The starting design is a 90-residue minibinder that lays its β-strands against a largely helical face of its target, the multiphosphoryl transfer protein from Lentisphaerota. All structures and binding effects described here are computed, and none has been measured.

Target: MSKTTSGIFEIINERGFHARPASLFVQQACVFDSKITVRNEATGDHADGKSLMSLLMLAAARGTKLTIVAEGTDAEEALQFLGEMIAKGFDEE

Starting binder: MRVQLFEFERDGREFLIFVQVDDDGEINGAVLIDEDDGTVYADEQVSPEAERVFAELVNKYKNERGELSEEDAERVLDEFLDYLDRRARQ

Here is the predicted structure of the unmutated complex.
């Protein structure tokens, strides 16, 4: 059964949502069947969570809040996993 | 879709290789990023020539599932850096 779920997460790592975190995010998002959309709450810009260049264009710095929307049969699992990555700061300082 | 990520250090800089393959093993996207300054090489929107060269290198070394070993990814990086170096000397 397809579901839509969303959450708001803050970028906490010093360098923000730069190429490495964005690449890790895409890698994990692609594991899930759900459609993943990411919104930069500071700018209103949206990105496809499975597109590296789309995510990089968000230019989300430390302190930026991102809304992640997942839609699909694994939406809750996707949101939980992706949100945890952000909450851990992508294991970066 | 599947994504491989490889990291290597060259000349004090960290490089990230991002390779995205579809279920047929075809390369859906291949990008080289300098992690220190965020420069994106090998993206069609930035440099179509560089994207083509990088994709050709990935295709040269990928296996039948569209995947690279770490050793082959390192060869892709080094050959691409040689290409960039030659281009810069023109």
């Amino acid at each position: 059964m397809s579901k839509t779920t969303s959450g708001i997460f803050e970028i906490i790592n010093e360098r923000g949502f730069h190429a490495r975190p964005a690449s890790l995010f895409v890698q994990q998002a692609c594991v899930f069947d759900s459609k993943i959309t990411v919104r930069n709450e500071a700018t209103g810009d949206h990105a496809d969570g499975k597109s590296l260049m789309s995510l990089l264009m968000l230019a989300a710095a430390r302190g930026t809040k991102l809304t992640i929307v997942a839609e699909g049969t694994d939406a809750e699992e996707a949101l939980q996993f992706l949100g945890e990555m952000i909450a851990k700061g992508f294991d970066e300082e | 879709m599947r994504v491989q990520l490889f990291e290597f250090e060259r000349d004090g800089r960290e490089f990230l290789i991002f390779v995205q393959v579809d279920d047929d093993g075809e390369i859906n996207g291949a990008v080289l990023i300098d992690e220190d300054d965020g420069t994106v090489y090998a993206d069609e929107q930035v440099s179509p020539e560089a994207e083509r060269v990088f994709a050709e290198l990935v295709n040269k070394y990928k296996n039948e599932r569209g995947e690279l070993s770490e050793e082959d990814a390192e060869r892709v990086l080094d050959e691409f850096l040689d290409y960039l170096d030659r281009r810069a000397r023109q």

On the binder's first strand, Val3 touches target Gln27 and Cys30, Leu5 meets Ser23 and Gln27, and Glu7 forms a salt bridge with Arg20. Phe18, on the second strand, covers target Ser23, Val26 and Leu52, while Ile33, on the third, rests against Ala19. From the binder's loops, Glu35 reaches target Arg20 and Asp43 reaches Met53. Each mutant is built on and compared with the incumbent, the best design so far.

## Mutant 1: Phe18His

Phe18His brings a predicted gain and becomes the incumbent. Histidine keeps the old ring's contacts with target Ser23, Val26 and Leu52 and adds a hydrogen bond to Ser23. A ring that can both pack and satisfy a nearby hydroxyl probably suits this partly polar patch.

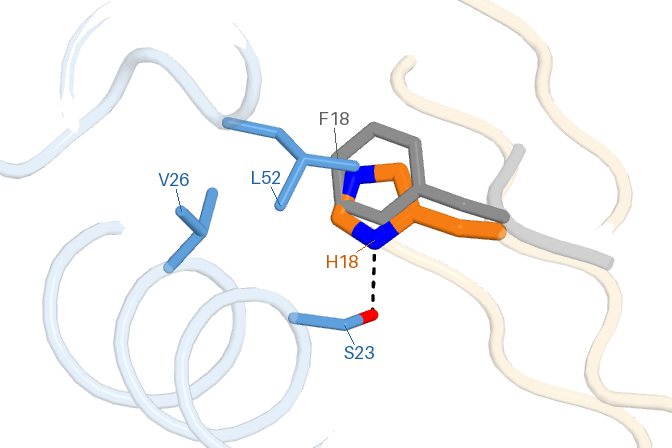
Phe18His beside target Ser23, Val26 and Leu52, with the old side chain gray, the new one orange and target residues blue. Dashes in these pictures mark polar contacts in a single prediction; the text goes by what most predictions agree on, which may be fewer bonds.

## Mutant 2: Glu35Trp

With Glu35Trp, predicted binding is weaker. In the incumbent, this loop glutamate has a backbone hydrogen bond with target Arg15 and a salt bridge with Arg20. Tryptophan trades these for packing against Arg15, His18 and Arg20 of the target, a polar cluster that seems ill suited to a hydrophobic partner.

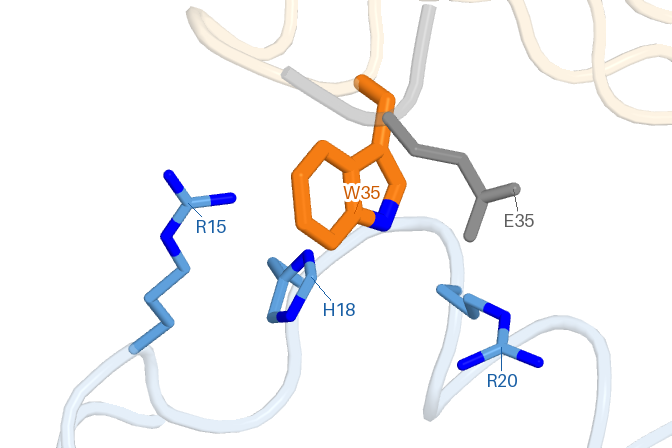
Glu35Trp with target Arg15, His18 and Arg20.

## Mutant 3: His18Phe and Ile33Val

Together, His18Phe and Ile33Val cause a large predicted loss, and the model cannot place the binder reliably. The swaps remove the hydroxyl's hydrogen-bond partner at target Ser23 and shorten the side chain facing Ala19. Phe18 did dock in the starting design, so the combination may be what matters.

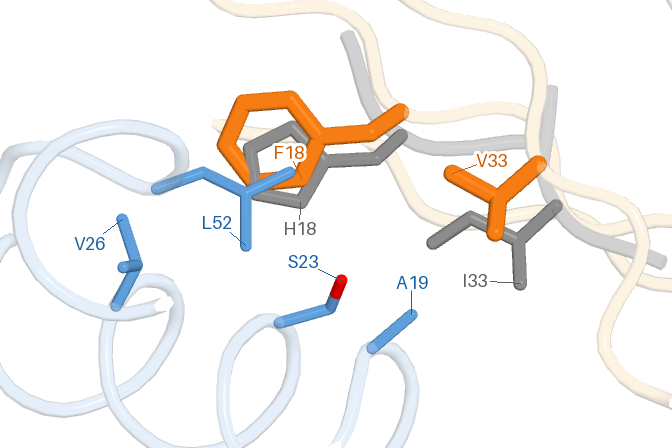
His18Phe and Ile33Val with target Ala19, Ser23, Val26 and Leu52.

## Mutant 4: Phe8Ile

Phe8Ile makes the binder more likely to bind, by the model, and is carried forward. Neither side chain at this first-strand position touches the target consistently. Elsewhere, binder Leu16 gains contact with target Ala19 and Ser23, while Leu5 loses Gln27. The swap may act indirectly, by adjusting how the sheet sits.

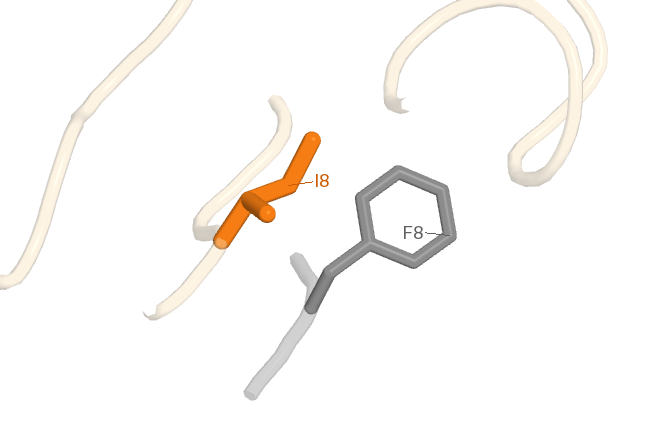
Phe8Ile, with no target residue close enough to draw.

## Mutant 5: Leu16Val and Glu35Pro

Predicted binding is much weaker with Leu16Val and Glu35Pro, and no dependable pose emerges. Valine has less reach than the leucine that spans target Ala19, Arg20 and Ser23. Proline constrains the loop whose backbone bonds to Arg15. Either could be responsible.

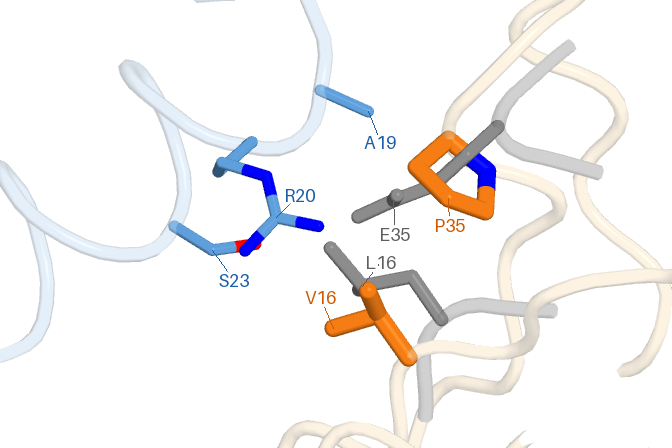
Leu16Val and Glu35Pro with target Ala19, Arg20 and Ser23.

## Mutant 6: Val40Glu

Val40Glu produces a large predicted loss. The loop valine sits against target Met53, whereas glutamate only grazes Met53 and Leu56, and binder Leu16 loses contact with Ser23. A charged group is probably unwelcome on this hydrophobic patch.

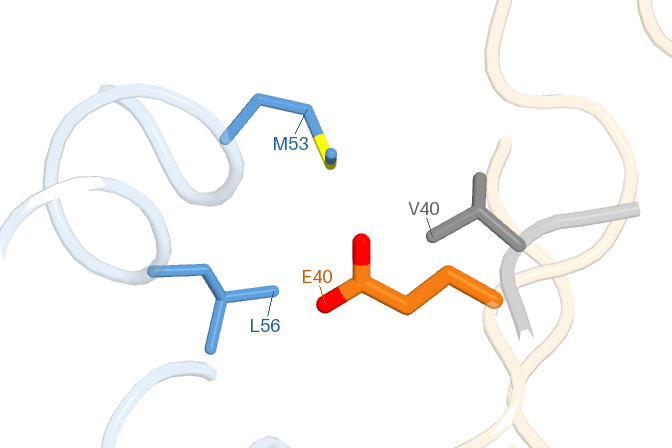
Val40Glu with target Met53 and Leu56.

## Mutant 7: Arg87Lys

Arg87Lys leaves predicted binding essentially unchanged, so the incumbent stays. The swap preserves a positive charge on the binder's second helix, where neither residue engages the target.

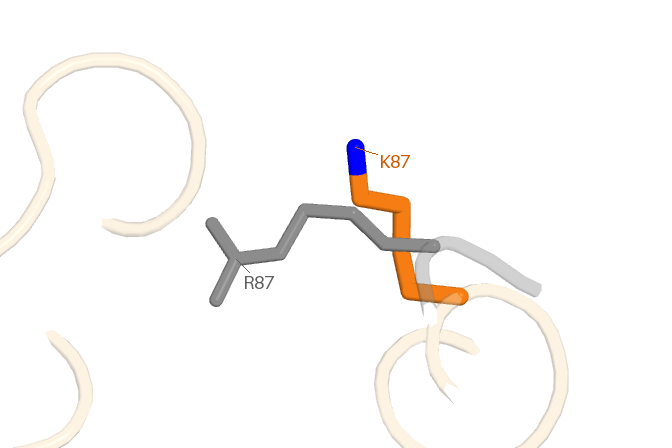
Arg87Lys, with no target residue near enough to show.

## Mutant 8: Glu35Phe

By the model, Glu35Phe is far less likely to bind. The incumbent's backbone hydrogen bond to target Arg15 gives way to a complex too uncertain for its contacts to be read. As with tryptophan, a hydrophobic ring seems a poor match for these polar surroundings.

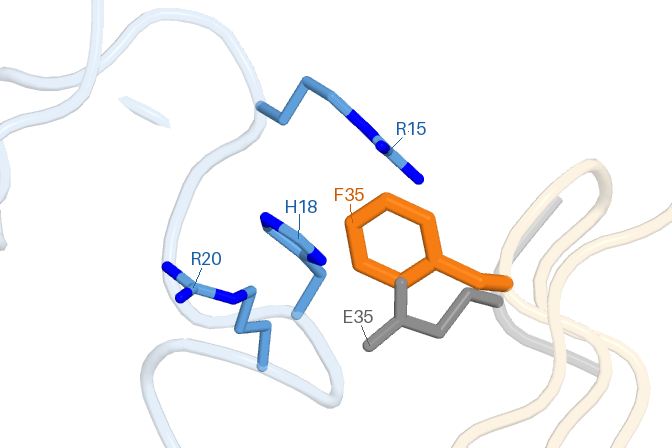
Glu35Phe with target Arg15, His18 and Arg20.

## Mutant 9: Leu5Val and Ile33Val

Leu5Val with Ile33Val makes no appreciable difference to predicted binding, and the pair is not kept. Val5 retains target Ser23 and picks up Gln27, and Val33 still meets Ala19, although binder Leu16 loses Ala19. Slightly smaller hydrophobic side chains appear tolerable here, at least together.

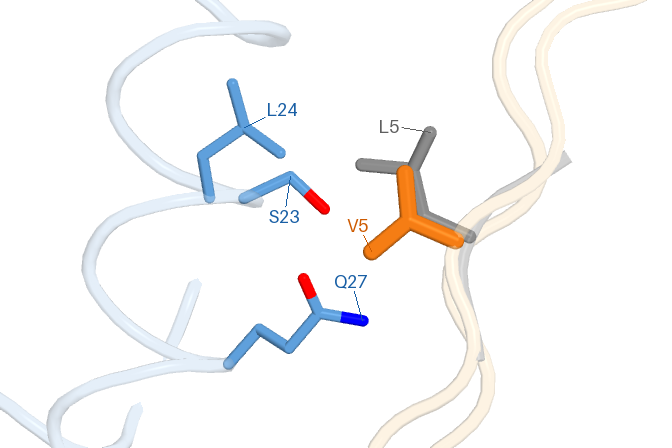
Leu5Val with target Ser23, Leu24 and Gln27.

## Mutant 10: Leu5Gln

Leu5Gln gives a predicted loss. Glutamine keeps leucine's contact with target Ser23, adds Leu24 and donates a hydrogen bond to the backbone of Arg20. The new bond may not repay the cost of stripping water from an amide, so extra contacts need not mean a better design.

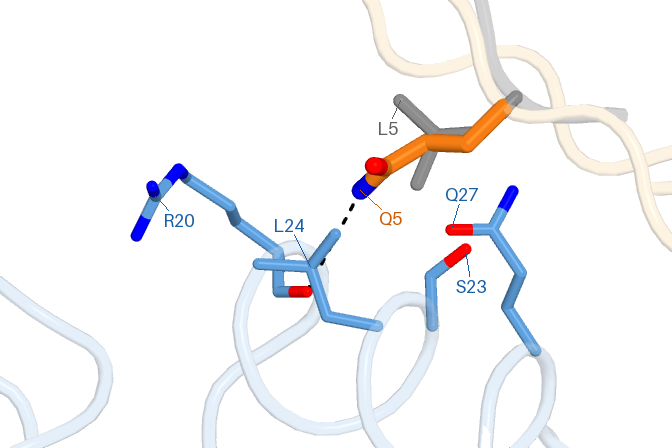
Leu5Gln with target Arg20, Ser23, Leu24 and Gln27.

## Mutant 11: Asp43Val and Lys62Ile

The loop swaps Asp43Val and Lys62Ile weaken predicted binding sharply. Position 43 loses its contact with target Met53, while position 62 is away from the interface before and after. Binder Leu5 gains Gln27 and Glu35 bridges to Arg20, but Leu16 loses Ala19 and Ser23, and Val40 loses Met53. The binder seems to shift, though neither swap can be singled out.

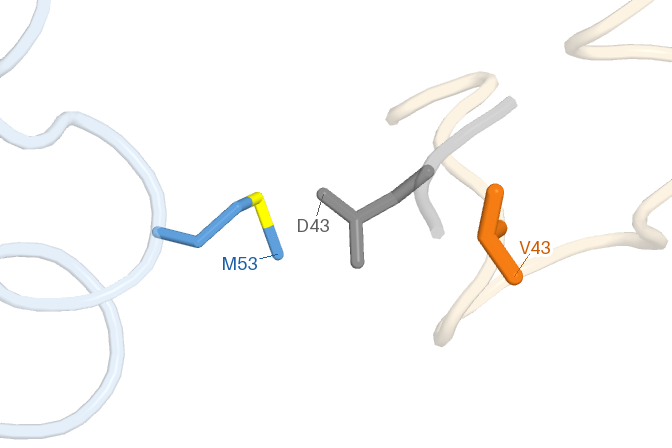
Asp43Val with target Met53.

## Mutant 12: Glu35Ser

Predicted binding holds level with Glu35Ser, and the incumbent is retained. Serine preserves the backbone hydrogen bond to target Arg15. This suggests that a polar side chain suffices here, even without a negative charge.

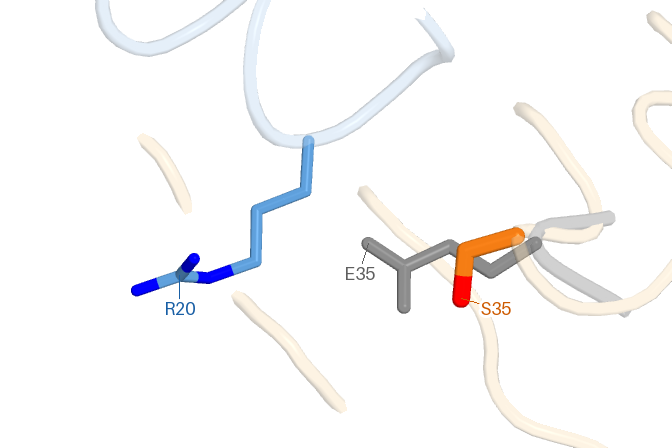
Glu35Ser with target Arg20.

## Mutant 13: His18Leu

His18Leu results in a large predicted loss, leaving the binder without a convincing placement. Leucine offers neither a flat ring to lay over target Val26 and Leu52 nor a hydrogen-bonding group for Ser23. Hydrophobicity alone appears insufficient at this position.

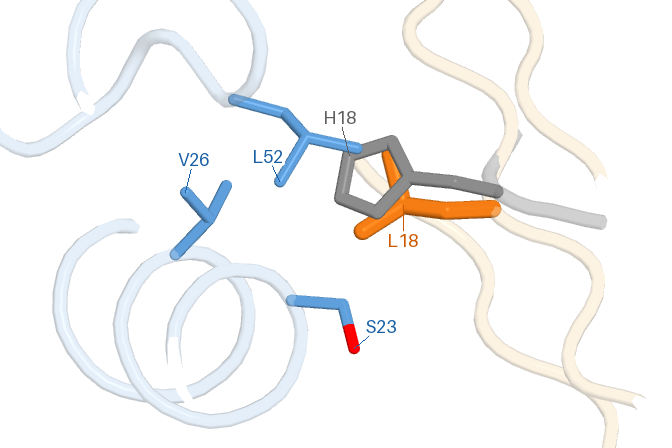
His18Leu with target Ser23, Val26 and Leu52.

## Mutant 14: Glu35Ala

The model rates Glu35Ala less likely to bind. The backbone bond to target Arg15 disappears, and alanine only brushes Arg15, His18 and Arg20, although binder Leu5 regains Gln27. Since similarly small serine is tolerated, polarity may help this loop hold its position.

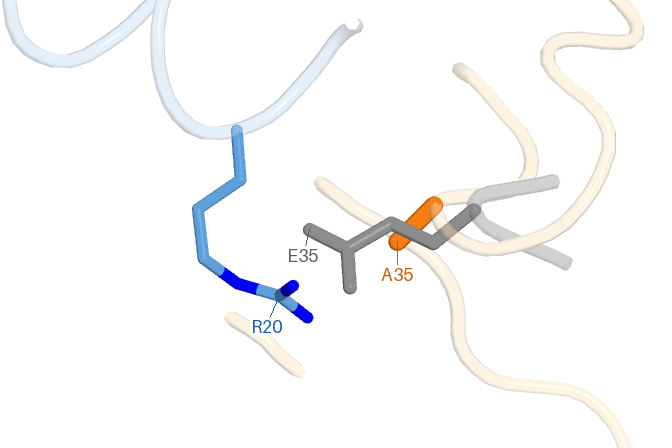
Glu35Ala with target Arg20.

## Mutant 15: Glu7Tyr and Ile33Phe

Combining Glu7Tyr and Ile33Phe makes predicted binding much weaker. Tyrosine still touches target Arg20 but cannot form the salt bridge, and binder Glu35 now pairs with that arginine. Phe33 extends beyond Ala19 to Leu52 and Leu56, yet binder Leu16 loses Ala19 and Ser23, Val40 loses Met53, and Leu5 gains Gln27. The lost charge, the added bulk or both may unseat the sheet.

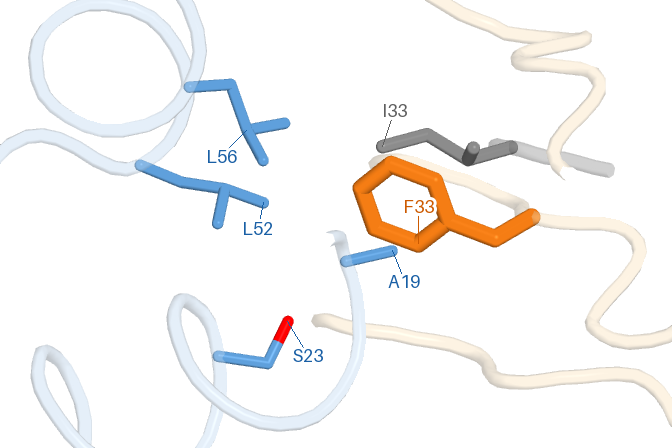
Ile33Phe with target Ala19, Ser23, Leu52 and Leu56.

## Mutant 16: Ile33Gln

A large predicted loss follows Ile33Gln, and the docking becomes uncertain. Isoleucine meets the methyl group of target Ala19, which offers an amide no hydrogen-bond partner. The position probably needs a nonpolar side chain.

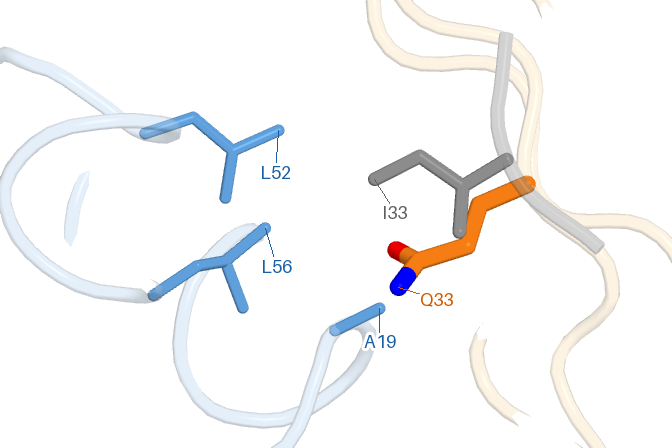
Ile33Gln with target Ala19, Leu52 and Leu56.

## Mutant 17: Val31Ile and Ser69Thr

With Val31Ile and Ser69Thr, predicted binding is stronger, and both swaps enter the incumbent. On the third strand, Val31 touches target Leu52, and the longer isoleucine reaches Met53 as well. Loop position 69 makes no lasting target contact in either form. Fuller hydrophobic packing is a plausible explanation, but neither swap is tested alone.

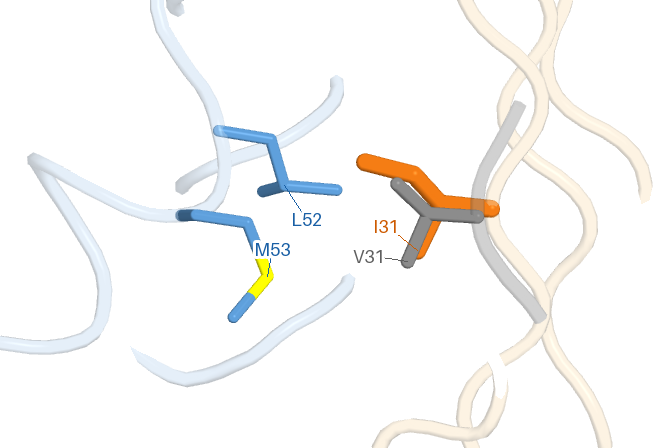
Val31Ile with target Leu52 and Met53.

## Mutant 18: Ala55Met and Arg87Lys

Ala55Met plus Arg87Lys is much less likely to bind, by the model. Both lie on binder helices and neither engages the target, so contacts do not explain the result. Arg87Lys was neutral in an earlier incumbent, which points toward the bulkier Met55, perhaps through strain in the fold.

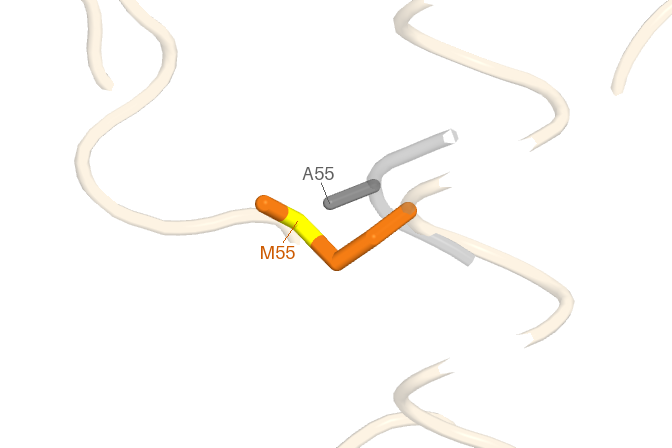
Ala55Met, with no target residue close enough to draw.

## Mutant 19: Gln45Ala

Gln45Ala leads to a large predicted loss, so the incumbent stands. Neither version of this loop residue has a persistent target contact, and the interface offers no explanation.

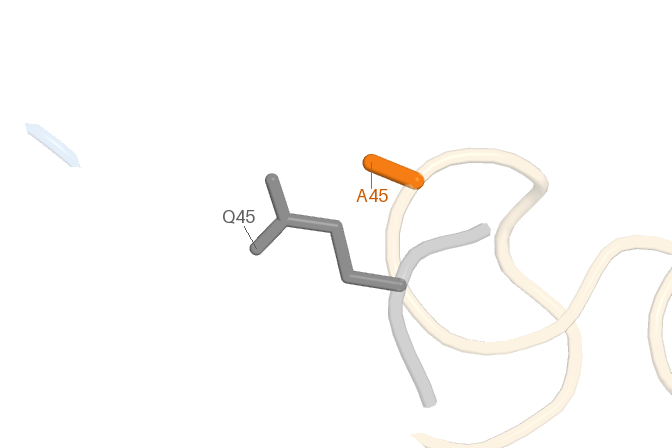
Gln45Ala, with the old binder laid onto the new pose and no target residue close enough to draw.

## The overall best design

Mutant 17 is the best design, carrying Phe8Ile, Phe18His, Val31Ile and Ser69Thr. Its predicted binding is far stronger than that of the start, and its interface is modelled with confidence.

Final binder: MRVQLFEIERDGREFLIHVQVDDDGEINGAILIDEDDGTVYADEQVSPEAERVFAELVNKYKNERGELTEEDAERVLDEFLDYLDRRARQ

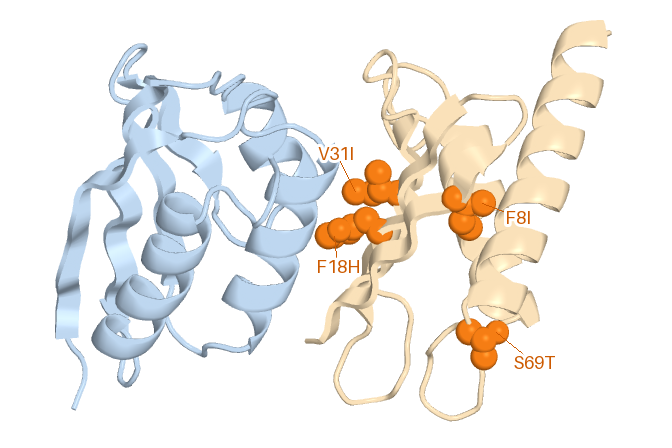
The final complex, with the target pale blue, the binder pale orange and side chains that differ from the start as orange spheres.

## What this target wants

The predictions favor a sheet of mostly moderate-sized hydrophobic side chains laid across the target's helices. Binder Met1 and Val3 cover target Cys30, with Val3 also meeting Val26 and making a backbone hydrogen bond with Gln27. Leu5 lies against Ser23 and Leu24, Leu16 spans Ala19, Arg20 and Ser23, and Ile33 meets Ala19. Ile31 covers Leu52 and Met53, with Val40 joining it on Met53.

Polar groups are favored at specific binder positions. His18 supplies both a ring and a hydrogen bond to target Ser23. Glu7 pairs with Arg20, though its contribution is never isolated. At position 35, glutamate or serine maintains the backbone bond to Arg15.

The predictions argue against glutamine at binder positions 5 and 33, a negative charge at 40, leucine at 18 and nonpolar residues at 35. They also favor keeping Gln45 and probably Ala55, since even swaps outside the interface can bring large predicted losses.